# Shaping a nanobody against prefoldin subunit beta

The target is prefoldin subunit beta, part of a chaperone that delivers unfolded proteins to chaperonins.

Target sequence: MDNPNTQDIQALVQELQLARNQIQTVSTQINEISLTLESLSKQDKNRPVFRAVGNLLLEVDDRDELVNELSTSKETFESHLQRMVERENELRSQYDSVVSSME

Starting nanobody: EVQLVESGGGVVQPGRSLRLSCAASGFTFSDYHMHWVRQAPGKGLEWIGNIDTGGSTNYNPSLKSLVTISRDDSTNTLYLQMNSLRAEDTAIYYCARAVFIPFSFGPELLLSWGKGTLVTVSS

The predicted pose of the binder on its target:
């Protein structure tokens, strides 16, 4: 409160923690998609797969289309993750700069 | 491999309660959302509800007052409690493991499900 550099550091720490939490969330989701793709590749073609949407069950007729959708979603999340990592790196550089200027 | 085995079905009289179990193996049960679905004779699949990894449940609004889903992660078992059973509750009941599509409110995929357990509500 009393020192502007202290408030700047506190704001940066909060933004860094948020960025790190978001990175972990997206990384977990990328891993889930990867495991789902692996399971689909090994699943017996005679066992049905359903989408659960609200209270509806929609059978998947075209598993290749599902695989393509999941792969596209994975690529989208990987792009998001890359940008989040770049944002975290920028925040870390800003933090280091502020700390160095306080010596 | 992933296995889901439903049990606890049978013939029950109308108005009675019944608890179904689903024994899970071949995956880390505590990491997955789980669902119950049923299929009445000559009908399509009907979603009953789900339970997330933290124990929060969502139910089909038409069944909400009649069913309770719970899970025991220490025994890898999913449960469905059904109360005040009616003839129209006669169905094959299935449990299913869900995986997320990562838009948080997007559809879940039901990839793995059991052979089901038959519940017949009859006098």
């Amino acid at each position: 409160m009393d020192n502007p550099n202290t408030q700047d550091i506190q704001a940066l720490v909060q933004e860094l923690q948020l960025a790190r939490n978001q990175i972990q969330t997206v990384s977990t989701q990328i891993n889930e998609i990867s495991l789902t793709l692996e399971s689909l590749s090994k699943q017996d073609k005679n066992r049905p797969v359903f989408r659960a949407v609200g209270n509806l069950l929609l059978e998947v007729d075209d598993r290749d289309e599902l695989v393509n959708e999941l792969s596209t979603s994975k690529e989208t999340f990987e792009s998001h993750l890359q940008r989040m990592v770049e944002r975290e790196n920028e925040l870390r550089s800003q933090y280091d700069s502020v700390v160095s200027s306080m010596e | 491999e992933v296995q889901l085995v439903e049990s606890g079905g049978g013939v029950v009289q109308p108005g009675r309660s019944l608890r179904l179990s689903c024994a899970a193996s071949g995956f880390t049960f505590s990491d997955y959302h789980m669902h119950w679905v049923r299929q009445a004779p000559g009908k399509g699949l009907e979603w009953i509800g789900n339970i997330d990894t933290g124990g929060s449940t969502n139910y089909n609004p038409s069944l909400k007052s009649l069913v309770t889903i719970s899970r025991d992660d220490s025994t890898n078992t999913l449960y469905l409690q059904m109360n005040s059973l009616r003839a129209e509750d006669t169905a094959i009941y299935y449990c299913a493991r869900a995986v997320f599509i990562p838009f948080s409110f997007g559809p879940e995929l039901l990839l793995s499900w059991g052979k089901g357990t038959l519940v017949t509500v009859s006098s």

The target site combines helical stretches, Gln29 to Leu40 and Leu66 to Phe77, with intervening loops and strands, including the Phe50 to Val53 strand. Numbering is sequential along each chain, without an antibody scheme, and every mutation is in the nanobody. All structures and binding effects here are computed, not measured. Each round mutates the reference, the best design so far.

## Round 1

Problem: The starting design has no reliable pose, so Leu111 in CDR3 has no assignable partners. Is L111Y a predicted gain, a loss or neutral?

Solution: Neutral, and the reference stays. The larger aromatic side chain leaves the pose unresolved.

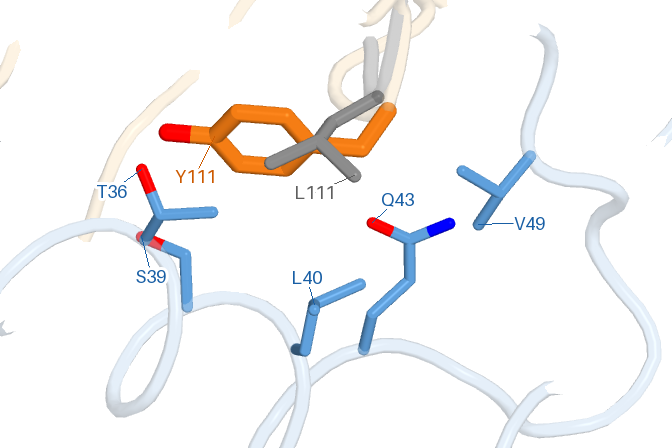
L111Y, old side chain gray and new orange, with target Leu40, Gln43 and Val49 in blue. These views use one predicted model apiece and draw its polar contacts as dashes; the description keeps to bonds found in a majority of the models.

## Round 2

Problem: F105D and P107Y replace two CDR3 residues whose contacts are equally uncertain. Is this variant expected to bind worse?

Solution: No, better, and it becomes the reference. A pose emerges, with Tyr107 against target Arg51 and Asp105 lacking a steady partner. Aromatic rings suit arginine's flat guanidinium group, though either mutation could be responsible.

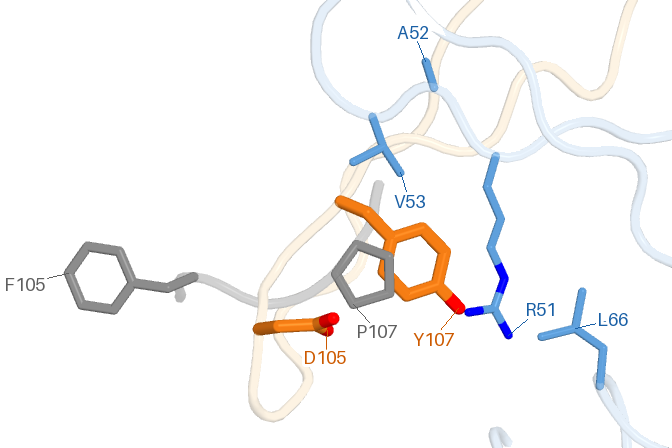
P107Y and F105D with target Arg51, Ala52 and Val53.

## Round 3

Problem: Phe103 rests on target Glu69, Leu70 and Ser73. Leu111 touches target Leu40 and Val49, and its backbone hydrogen-bonds to Gln43. Do F103Y and L111S make a stronger or weaker predicted binder?

Solution: A weaker one, with no dependable pose. Both add hydroxyls near hydrophobic surfaces, and serine gives up bulk, so either may spoil the packing.

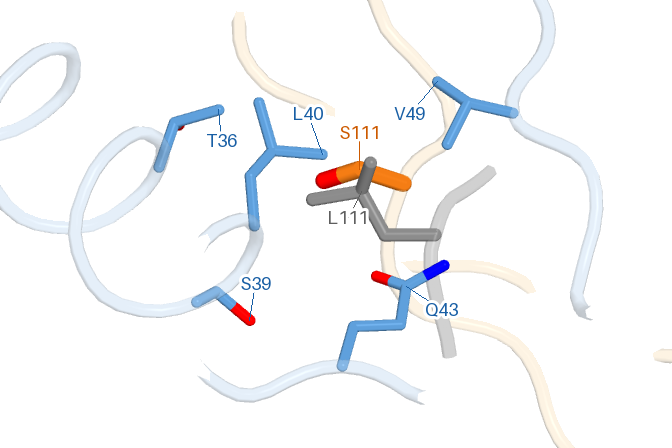
L111S with target Leu40, Gln43 and Val49.

## Round 4

Problem: Tyr32 in CDR1 grazes target Leu35, while Leu110 shares a backbone hydrogen bond with target Phe50. What is the likely effect of Y32Q with L110K?

Solution: A large predicted loss, and the pose becomes uncertain. Lysine's charge may be unwelcome beside the target strand, but losing the tyrosine ring could also matter.

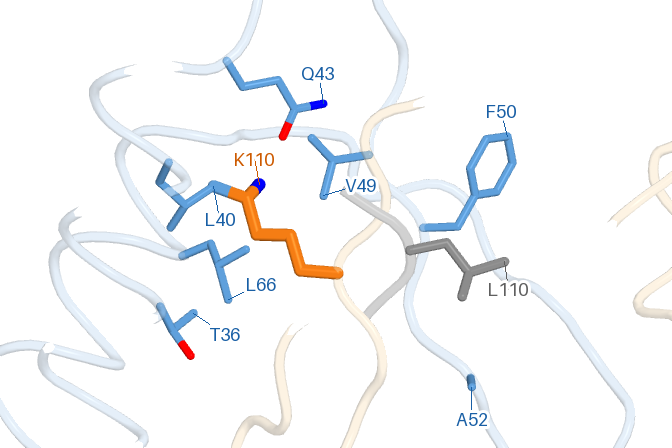
L110K with target Val49, Phe50 and Ala52.

## Round 5

Problem: Pro102 sits against target Gln29, and Leu110 pairs with target Phe50. How is modelled binding affected by P102S with L110A?

Solution: Negatively, and no clear pose remains. Serine may loosen the loop, or alanine may shelter the backbone pairing less well.

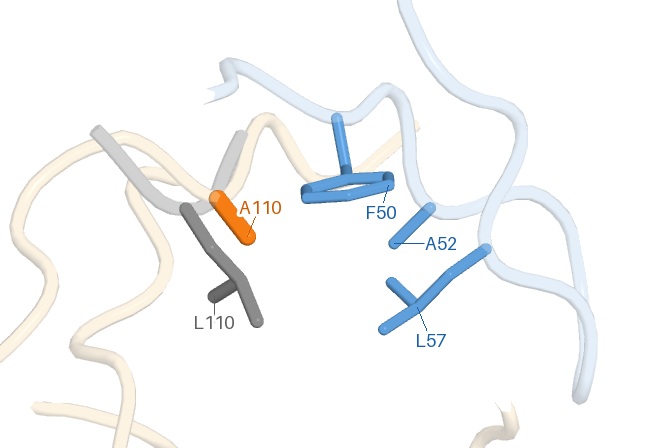
L110A with target Phe50, Ala52 and Leu57.

## Round 6

Problem: Tyr107 lies on target Arg51, while Ser112 has no lasting contact. In what direction, if any, do Y107I and S112M move predicted binding?

Solution: It stays about level, and the reference stands. Ile107 meets target Val53, while Met112 touches target Ser39 and bonds through its backbone to Gln43. Leu111 loses its bond to target Gln43 and Ile101 leaves target Leu70, so the changes may cancel.

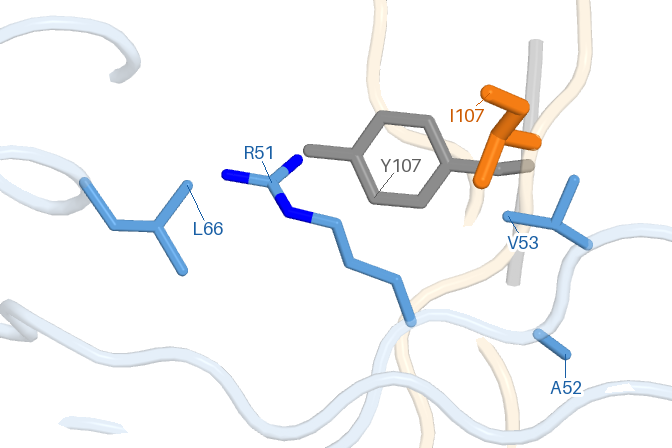
Y107I with target Arg51 and Val53.

## Round 7

Problem: Y107V alone removes the ring from target Arg51. Is the prediction gain, loss or neutral?

Solution: Neutral, so tyrosine stays. Val107 contacts target Val53, Ile101 trades target Leu70 for Arg51, and the bond to target Gln43 passes from Leu111 to Ser112. This version of the loop seems able to compensate.

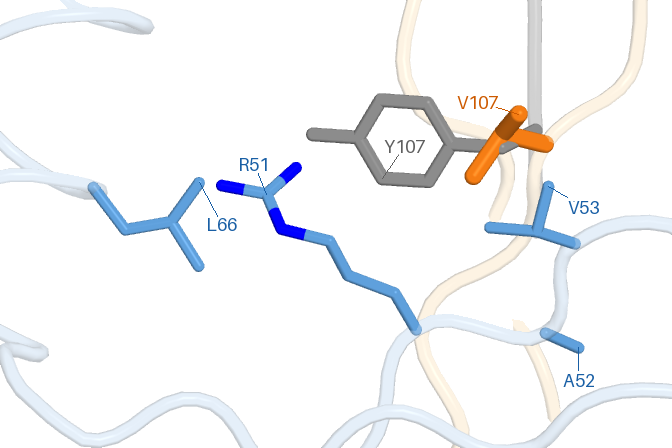
Y107V with target Arg51 and Val53.

## Round 8

Problem: Leu110 pairs with target Phe50, and Leu111 covers target Leu40 and Val49. Are L110W and L111N together expected to weaken binding?

Solution: Yes, greatly, leaving no trustworthy pose. Tryptophan may crowd the strand, and polar asparagine is probably a poor match for the hydrophobic patch.

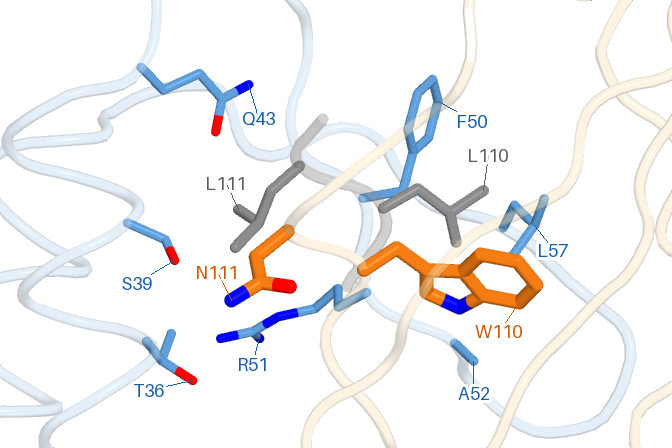
L110W and L111N with target Gln43, Phe50 and Leu57.

## Round 9

Problem: L110T and L111R replace the same leucines, beside target Phe50, Leu40 and Val49. Is the modelled binder stronger or weaker?

Solution: Far weaker, and it cannot be placed reliably. Threonine generally suits strands, so the cost may lie in lost hydrophobic bulk or in arginine's charge.

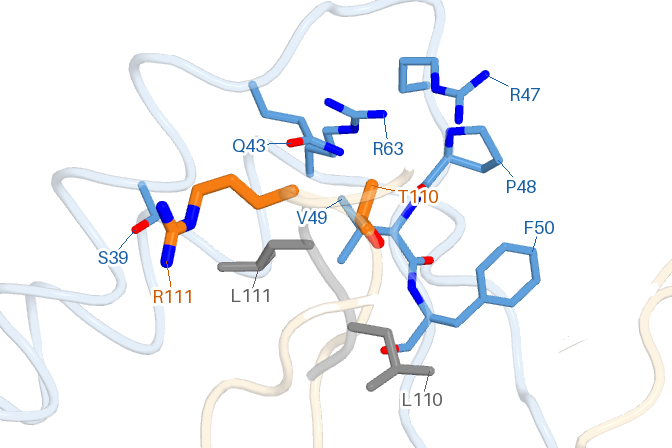
L111R and L110T, laid onto the earlier design's pose, with target Gln43, Val49 and Phe50.

## Round 10

Problem: Val99 touches target Thr36, and Phe103 spans target Glu69, Leu70 and Ser73. What is the likely effect of V99T with F103I?

Solution: A large predicted gain, giving a new reference. Thr99 touches target Leu35 and Thr36 and hydrogen-bonds to the latter, while Ile103 keeps target Ser73. Tyr32, Pro102 and Leu109 gain packing, although hydrogen bonds to target Ser39 and Arg47 disappear. Threonine offers valine's shape plus a hydroxyl, and isoleucine may let the loop settle, but their contributions cannot be separated.

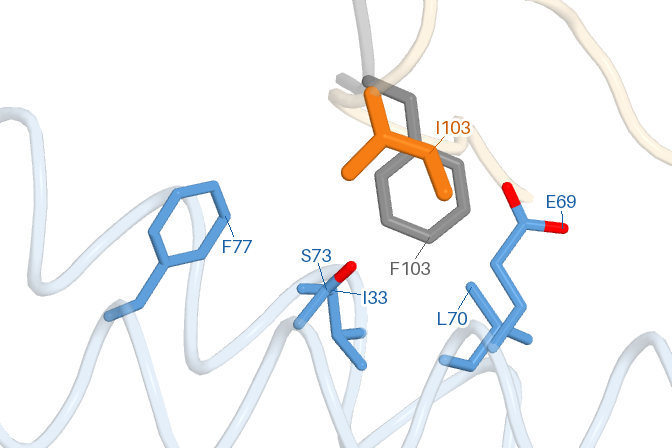
F103I with target Glu69, Leu70 and Ser73.

## Round 11

Problem: Phe100 brushes target Glu32 and Thr36, while Pro102 nestles against target Gln29, Glu32 and Ile33. How do F100I and P102L affect computed binding?

Solution: Very negatively. Both new residues make backbone hydrogen bonds to target Gln29, and Leu102 reaches target Phe77. However, Tyr32 and Thr99 leave target Leu35, and Ile101 leaves target Thr36, suggesting an unfavorable shift of the loop.

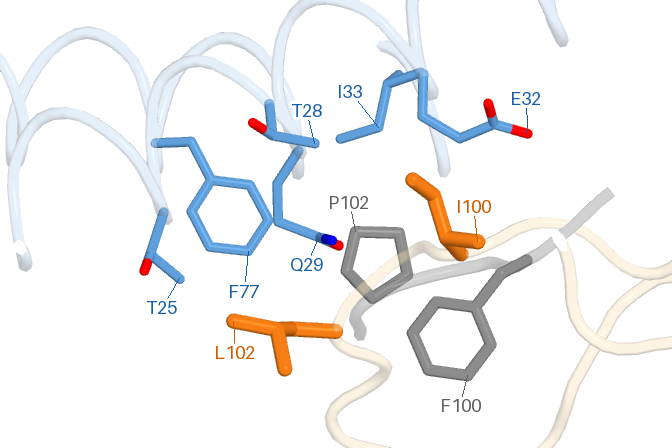
P102L and F100I with target Gln29, Glu32, Ile33 and Phe77.

## Round 12

Problem: P102L alone replaces the proline lying on target Gln29, Glu32 and Ile33. Which way, if any, does predicted binding move?

Solution: Sharply downward. Leu102 keeps only target Gln29, adding a backbone bond there, while Thr99 loses its hydrogen bond to target Thr36. Proline's rigid ring probably holds the loop in a shape that serves its neighbors.

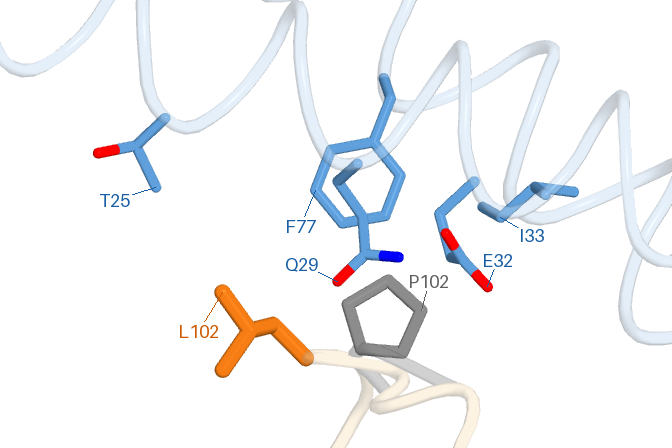
P102L with target Gln29, Glu32 and Ile33.

## Round 13

Problem: Ile103 contacts target Ser73, and Tyr107 contacts target Arg51. Is I103Y with Y107H a predicted gain, a loss or neutral?

Solution: A large loss. Tyr103 moves to target Phe77 and His107 to target Val53, while packing on target Leu35 and Glu32 is lost elsewhere. The new contacts apparently fail to repay the old.

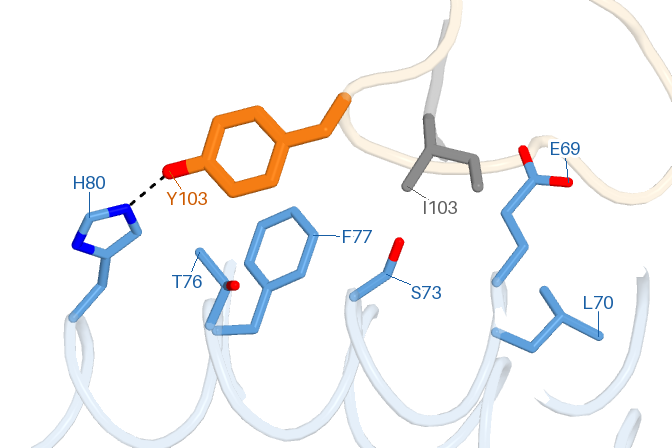
I103Y with target Ser73 and Phe77.

## Round 14

Problem: Y107I, now alone and on the current reference, takes the ring off target Arg51. Is binding expected to worsen?

Solution: Yes, greatly, and the pose is no longer dependable. Isoleucine and valine are tolerated in rounds 6 and 7, so the loop carrying Thr99 and Ile103 may rely more on tyrosine. The contacts do not show why.

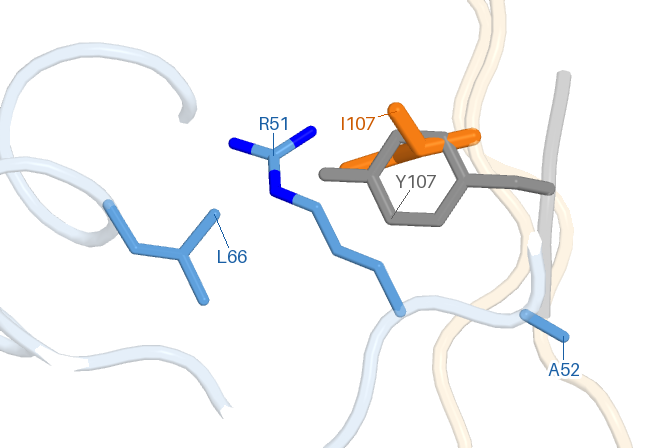
Y107I with target Arg51, Ala52 and Leu66.

## Round 15

Problem: Y107P restores the starting proline in place of the tyrosine on target Arg51. Is the predicted binder stronger or weaker?

Solution: Much weaker, without a settled pose. Proline lacks the aromatic face and may distort the adjacent backbone pairing.

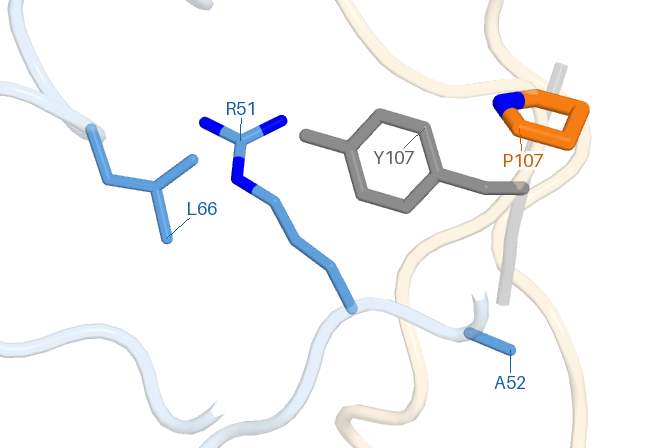
Y107P with target Arg51, Ala52 and Leu66.

## Round 16

Problem: Glu108 shares a backbone hydrogen bond with target Ala52. What is the likely effect of E108N?

Solution: A predicted gain, and it becomes the reference. Asn108 keeps that bond. Elsewhere, His33 hydrogen-bonds to target Glu32 and Arg97 to target Ser39, while Thr99 and Pro102 lose some packing. Shedding a negative charge may suit this acidic target, but the unchanged local contact does not explain the gain.

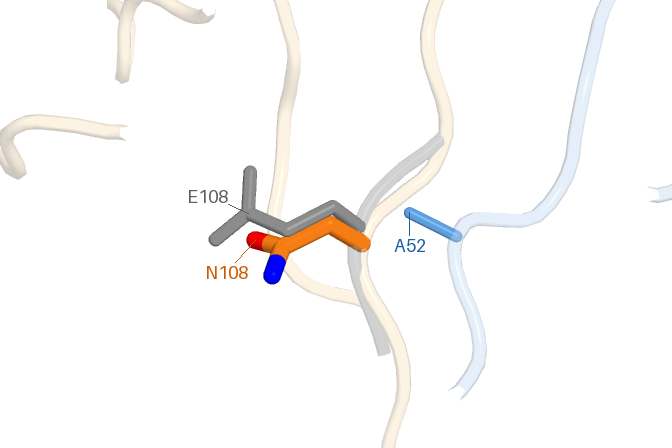
E108N with target Ala52.

## What this target wants

The best design carries V99T, F103I, F105D, P107Y and E108N. It has a confidently modelled interface and is predicted to bind far better than the start.

Final nanobody: EVQLVESGGGVVQPGRSLRLSCAASGFTFSDYHMHWVRQAPGKGLEWIGNIDTGGSTNYNPSLKSLVTISRDDSTNTLYLQMNSLRAEDTAIYYCARATFIPISDGYNLLLSWGKGTLVTVSS

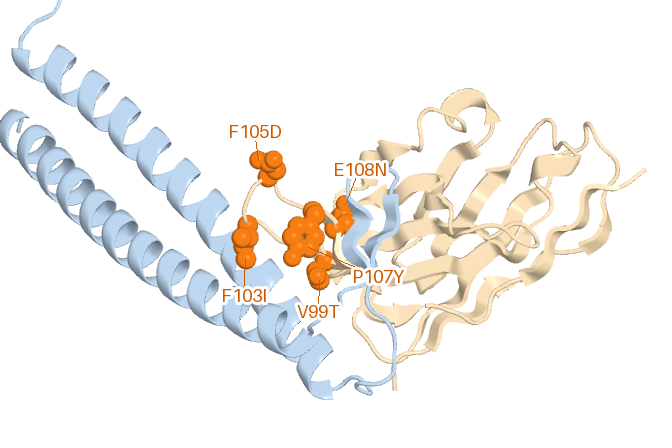
The final complex, target pale blue and binder pale orange, with side chains that differ from the start as orange spheres.

The predictions favor a CDR3 that pairs with the target strand, joining the backbones of Asn108 and Leu110 to target Ala52 and Phe50. Around that pairing, they favor tyrosine at 107 against target Arg51 and leucines at 109 and 111 against target Val49, Leu66 and Leu40. Framework Val37, Leu45, Trp47 and Trp113 add hydrophobic cover for target Phe50 and Leu57.

Along the helices, the favored design has a small hydrogen-bonding residue at 99 for target Thr36, proline at 102, and isoleucines at 101 and 103 against target Leu70. Nanobody Tyr32, His33 and Arg97 supply hydrogen bonds to target Ser39 and Glu32.

The predictions disfavor leucine at 102 and replacing Tyr107 once Thr99 and Ile103 are present. Tyrosine at 103, replacements for Leu110, and serine, asparagine or arginine at 111 also look risky, though each appears only alongside another mutation.